Tuning a minibinder against a bacterial N-acetyltransferase

The surface in question belongs to an N-acetyltransferase from Alphaproteobacteria. It is a broad patchwork of helices, strands and loops, with oily and aromatic side chains lying among charged ones.

The target sequence: MRYQVQAATSADVAYVANLLEDQHAAADWPEKQPCDRLIEACAFSTQIWAARRVSDGATTALWGVTPRLDNPEIGYVWMLPVAKFDGESRDFSMLCRLVFAEMLDQFPRLEQHIDTREDRMLDLLRELGFQIGAPQRQLGSPGILHHVWLESEHLRHPSNHPSGRMVH

The starting binder, 87 residues long: MRIDIKRIKRAIDDDDDLTEAIIEVYEAIFRYFFLLLFIYASRASSDDDDDDDDDDYKERIKELKKELRELISKLESLLEEARRRRR

All structures and changes in binding described here are computed, and none has been measured. Each candidate is made from the best design so far, called the reference, and compared with it. The first reference is the starting binder, which has no dependable predicted placement on the target.

1. The edit is D to E at position 4, in a loop near the binder's N-terminus, where no contacts can be assigned yet. With it in place, the target is predicted to be engaged about as well as by the reference. The placement remains uncertain, and a slightly longer acid probably changes too little to settle it. D4 stays.

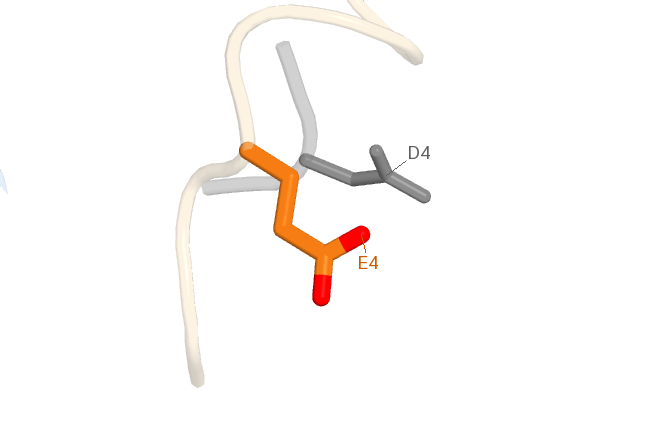
D to E at position 4, with no target residue near enough to draw; close-ups show the old side chain in gray, the new one in orange and target residues in blue. Dashes in these pictures mark polar contacts in a single prediction; a bond that most other predictions lack is treated as absent in the text.

2. Next is E to D at position 27, in the binder's second helix, where the old residue's partners are likewise unknown. Once the edit is made, the binder is expected to grip about as tightly as the reference does. The shorter acid keeps the same charge and yields no reliable placement either. E27 stays.

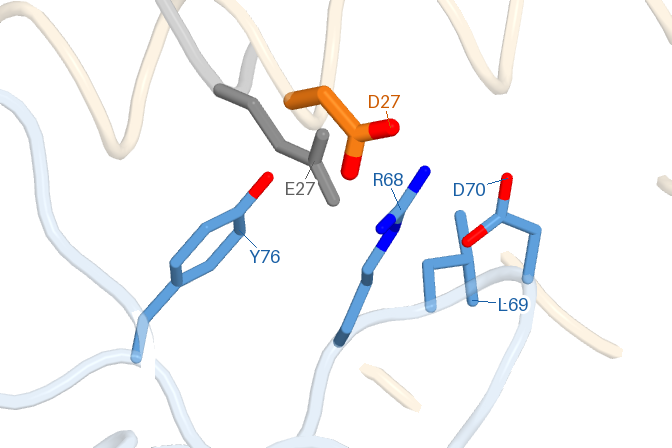
E to D at position 27, with target residues R68, L69, D70 and Y76.

3. This candidate has L to F at position 71, in the third helix, where the leucine has no assignable contacts. Predicted binding comes out about equal to the reference. The new ring only grazes the target's L139, presumably burying too little surface to matter. The edit is dropped.

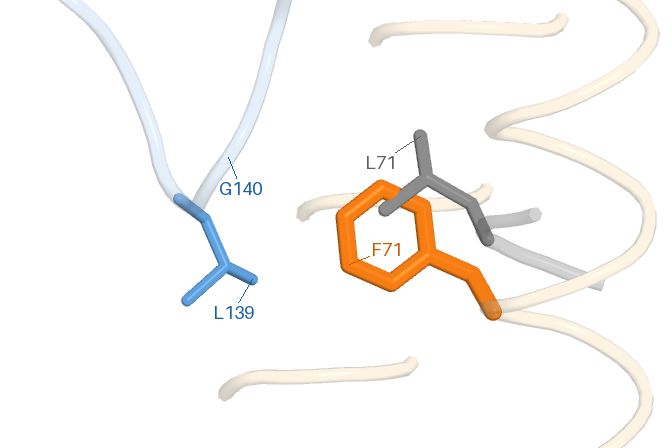
L to F at position 71, with target residues L139 and G140.

4. R to E at position 60 reverses a charge on the third helix, again at a residue with no known partners. After the edit, the modelled binder holds on about as tightly as the reference does. Its placement is still unresolved, so there is no structural explanation to offer. R60 stays.

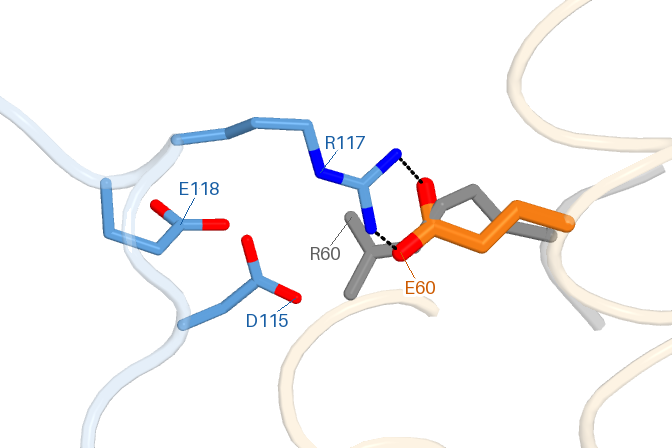
R to E at position 60, with target residues D115, R117 and E118.

5. R to L at position 69 trades a charge for a hydrophobic group on the same helix, where the arginine's contacts are undetermined. The target is predicted to be engaged about as well as by the reference. The leucine finds no consistent partner, and a hydrophobic group probably has little to add without one. The edit is set aside.

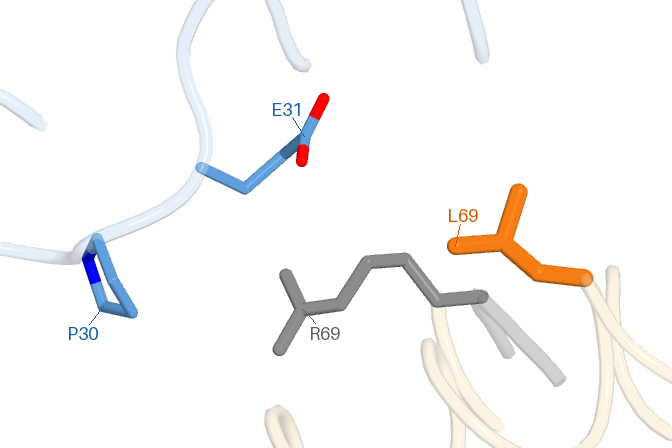
R to L at position 69, with target residues P30 and E31.

6. The edit is A to L at position 44, toward the end of the second helix, where the alanine has no assignable contacts. Once it is made, the binder is expected to grip more tightly than the reference does. The leucine nestles against the target's L19, Q23 and V82. It likely reaches a largely hydrophobic patch that a methyl group cannot fill, giving the helix an anchor. This candidate becomes the reference.

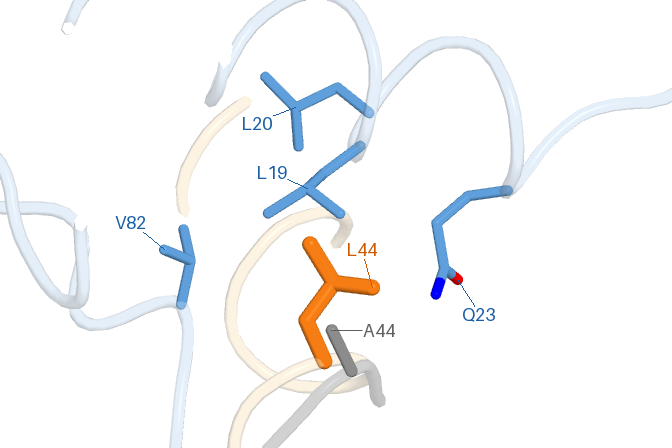
A to L at position 44, with target residues L19, L20, Q23 and V82.

7. I to V at position 61 trims a third-helix residue that makes no lasting contact with the target. Computed binding comes out about equal to the reference. The valine makes none either, so the missing carbon apparently has no interface role at this stage. I61 stays.

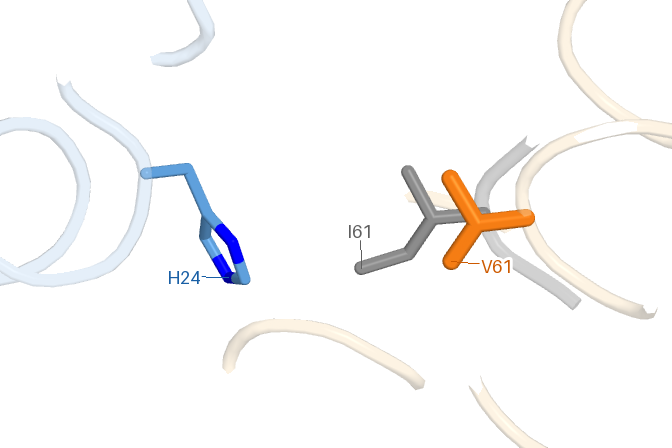
I to V at position 61, with target residue H24.

8. Y to F at position 32 removes a hydroxyl from the second helix. The tyrosine rests on the target's S141 and hydrogen bonds to its backbone. After the edit, the binder is predicted to hold on about as tightly as the reference does. The phenylalanine lies against the target's G140 and S141 without that bond, suggesting either that the bond is worth little or that ring contact makes up for it. Y32 stays.

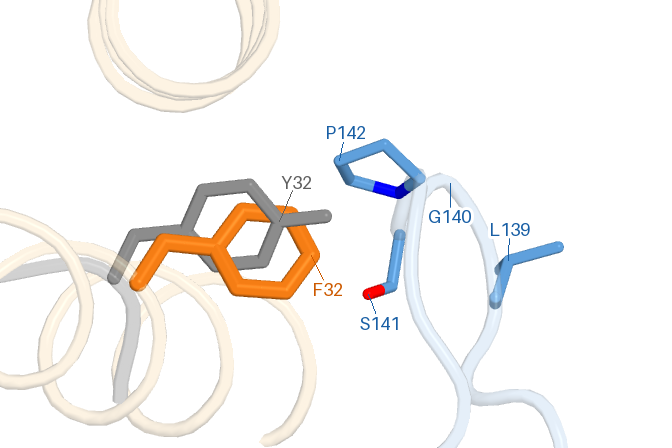
Y to F at position 32, with target residues L139, G140, S141 and P142.

9. This candidate has S to R at position 45, at the end of the second helix. The serine touches the target's V82 and A83 and hydrogen bonds to the backbone of P81. With the edit in place, the target is predicted to be engaged better than by the reference. The arginine keeps those interactions and also lies against P81. Elsewhere, binder L44 reaches the target's L20, and binder Y32 gains a hydrogen bond to the target's S141. No salt bridge appears, so the benefit may come from the long side chain covering more surface. The edit is carried forward.

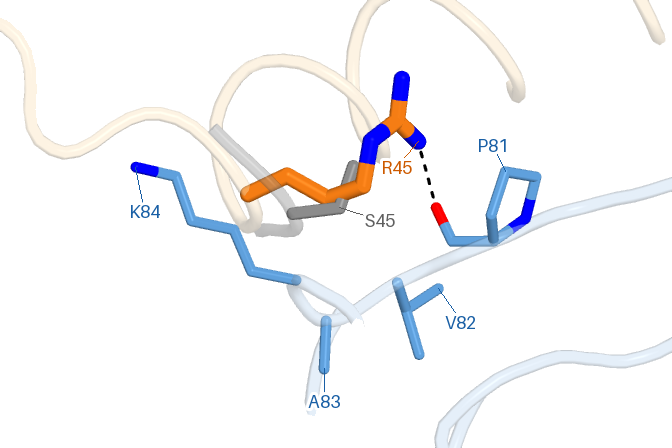
S to R at position 45, with target residues P81, V82, A83 and K84.

10. R to I at position 43 changes a nearby residue that has no consistent hold on the target. Once the edit is made, the modelled binder grips more tightly than the reference does. The isoleucine settles against the target's Q23 and W29, plausibly extending the hydrophobic anchor next door. Binder M1, I3 and F33 gain contacts with the target's R37, F44 and E40, respectively, while binder L36 and K65 lose theirs with the target's W29 and D28. This is the new reference.

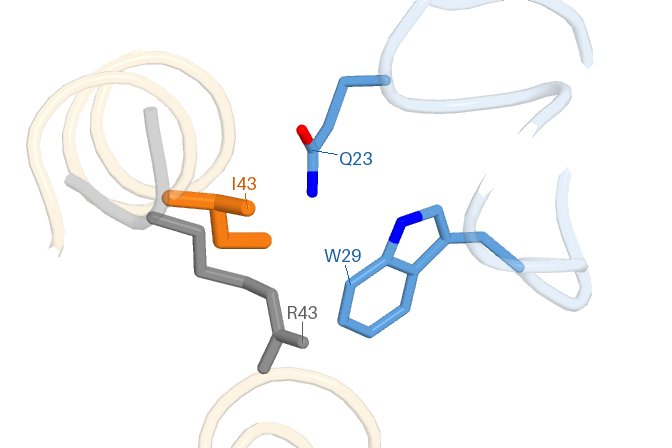
R to I at position 43, with target residues Q23 and W29.

11. The edit is Y to I at position 26, earlier in the second helix, where the tyrosine leans on the target's L69. Predicted binding comes out weaker than for the reference. The isoleucine still touches L69, but binder K9 and I12 lose contact with it, and binder M1 leaves the target's R37. The larger ring may help support the binder's N-terminal segment against the target. Y26 stays.

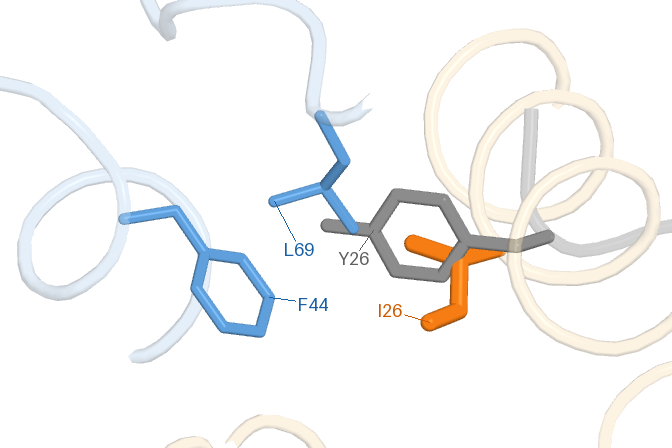
Y to I at position 26, with target residues F44 and L69.

12. L to F at position 37 alters the middle of the second helix, where the leucine touches the target's R37, L38 and L80. After the edit, the binder is expected to hold on more tightly than the reference does. The phenylalanine keeps those partners and adds the target's A41 and W78, probably filling this hydrophobic pocket more completely. The binder also shifts: its D4 meets the target's A43, its I5 forms a backbone-to-backbone hydrogen bond with that alanine, and its I8 meets the target's F44. Binder M1, K9 and Y40 give up contacts with the target's R37, L69 and P34, respectively. The edit is kept.

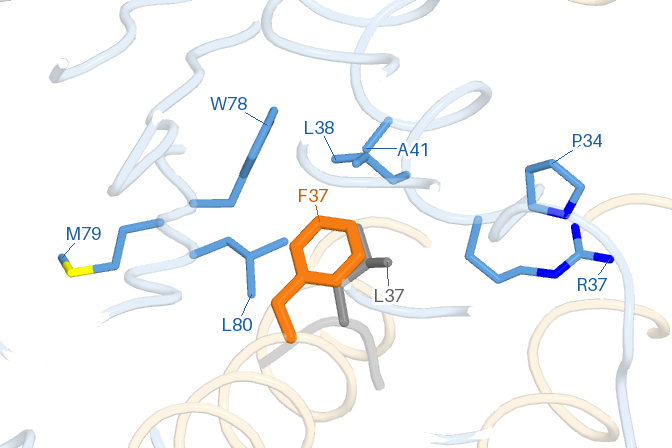
L to F at position 37, with target residues including R37, L38, A41, W78 and L80.

13. F to H at position 33 makes a ring one helical turn away smaller and more polar. The phenylalanine sits against the target's R37, E40, A41 and F44. With the edit in place, the target is predicted to be engaged less well than by the reference. The histidine still touches R37 and E40, even hydrogen bonding to E40, but loses A41 and F44. Binder D4 and K58 also part from the target's A43 and W29. The new bond seemingly cannot repay the lost hydrophobic contact, and F33 stays.

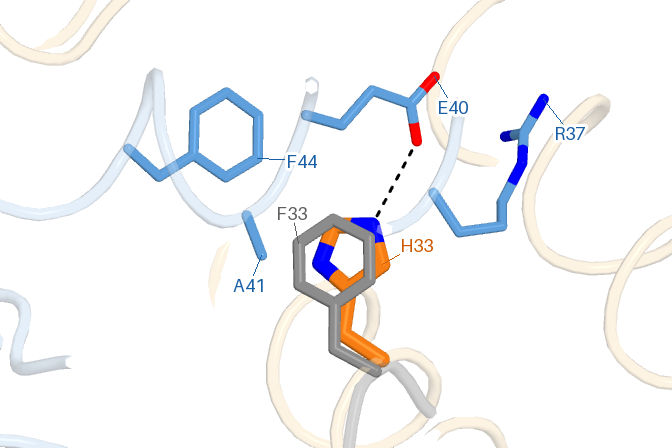
F to H at position 33, with target residues R37, E40, A41 and F44.

14. F to W at position 37 enlarges the ring that contacts the target's R37, L38, A41, W78 and L80. Once the edit is made, the binder is expected to grip more loosely than the reference does. The tryptophan keeps R37 and L80 but exchanges the others for L20 and P34, and the binder moves. Binder I5 and E27 make new contacts with the target's L69, as does binder R31 with its Y76. However, the N-terminal contacts of binder I3, D4 and I5 with the target's F44 and A43 disappear, including the backbone hydrogen bond. The pocket appears roomy for leucine but too tight for tryptophan. F37 stays.

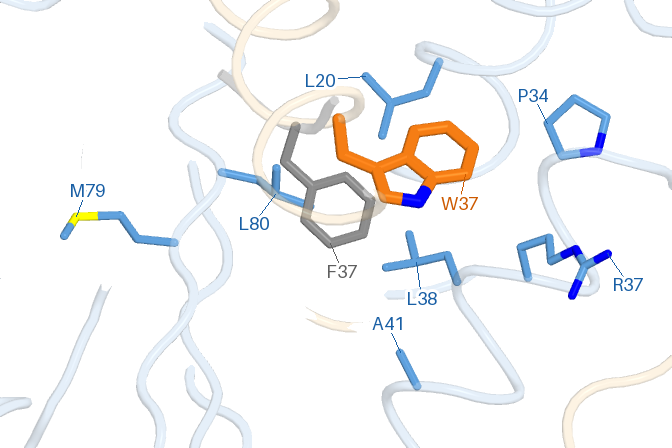
F to W at position 37, with target residues including L20, P34, R37, L38, A41 and L80.

15. K to R at position 66 exchanges one positive side chain for another on the third helix, where the lysine has no regular target partner. Computed binding comes out about equal to the reference. The arginine finds no partner either, which likely explains the tie. K66 stays.

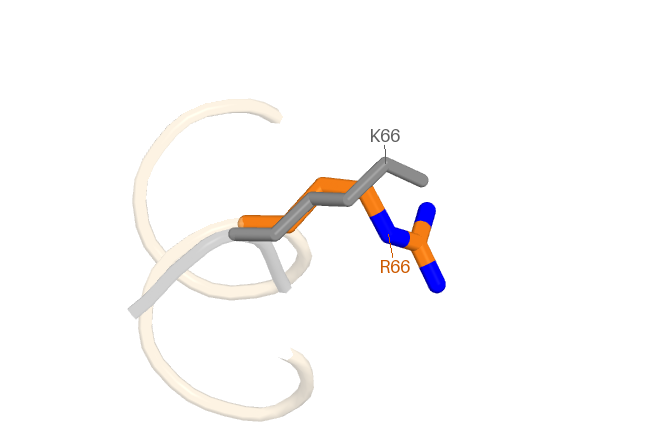
K to R at position 66, with no target residue near enough to draw.

16. This candidate combines F to D at position 34, in the second helix, with K to S at position 65, in the third. The phenylalanine touches the target's W78, M79, Q112 and I114, and the lysine forms a salt bridge with the target's E31. After both edits, the binder is predicted to hold on more tightly than the reference does. The aspartate touches Q112 and hydrogen bonds to the backbone of the target's H113, while the serine keeps contact with E31 through a hydrogen bond. Binder R31, L35 and Y40 gain contacts with the target's L145, D115 and P34, respectively, while binder F37, Y40 and K58 lose ones with its L80, H24 and W29. Smaller polar side chains may let the helices seat differently, but neither edit is tested alone, so neither can take the credit. Both are kept.

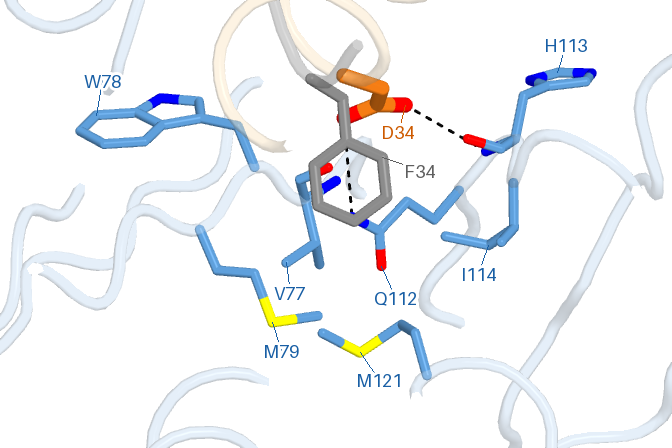
F to D at position 34, with target residues including W78, M79, Q112, H113 and I114.

That candidate is the best overall. It is predicted to bind far better than the starting binder, and its modelled interface is confident. It carries D34, F37, I43, L44, R45 and S65.

The final sequence: MRIDIKRIKRAIDDDDDLTEAIIEVYEAIFRYFDLLFFIYASILRSDDDDDDDDDDYKERIKELSKELRELISKLESLLEEARRRRR

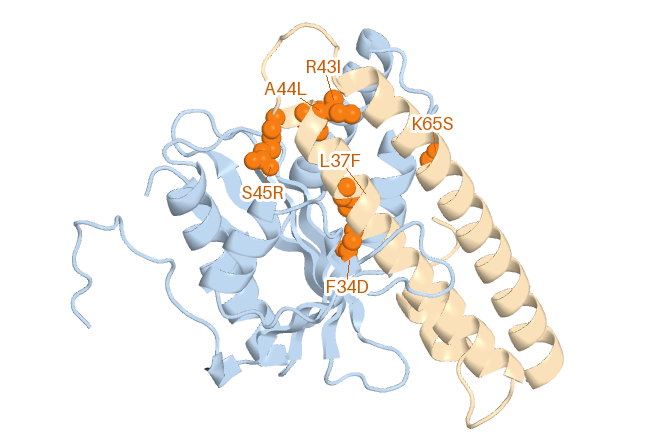
The final complex, with the target in pale blue, the binder in pale orange and side chains that differ from the start as orange spheres.

For this target, the predictions favor an interface carried by the binder's second helix. At one end, they favor leucine at 44 against the target's L19, L20, Q23 and V82, isoleucine at 43 against Q23 and W29, and a long arginine at 45 along P81 to A83. In the middle, they favor phenylalanine at 37 against the target's L38, A41 and W78, and another at 33 reaching A41 and F44. Tyrosine at 26 covers the target's L69, and the binder's N-terminal segment rests on the target's A43 and F44. Small polar residues at 34 and 65, hydrogen bonding to the target's H113 backbone and E31, are supported only as a pair.

The predictions argue against overfilling position 37 with tryptophan, trading hydrophobic contact at 33 for histidine's hydrogen bond, and replacing the ring at 26 with isoleucine. They show little to gain from conservative swaps at residues that do not reach the target.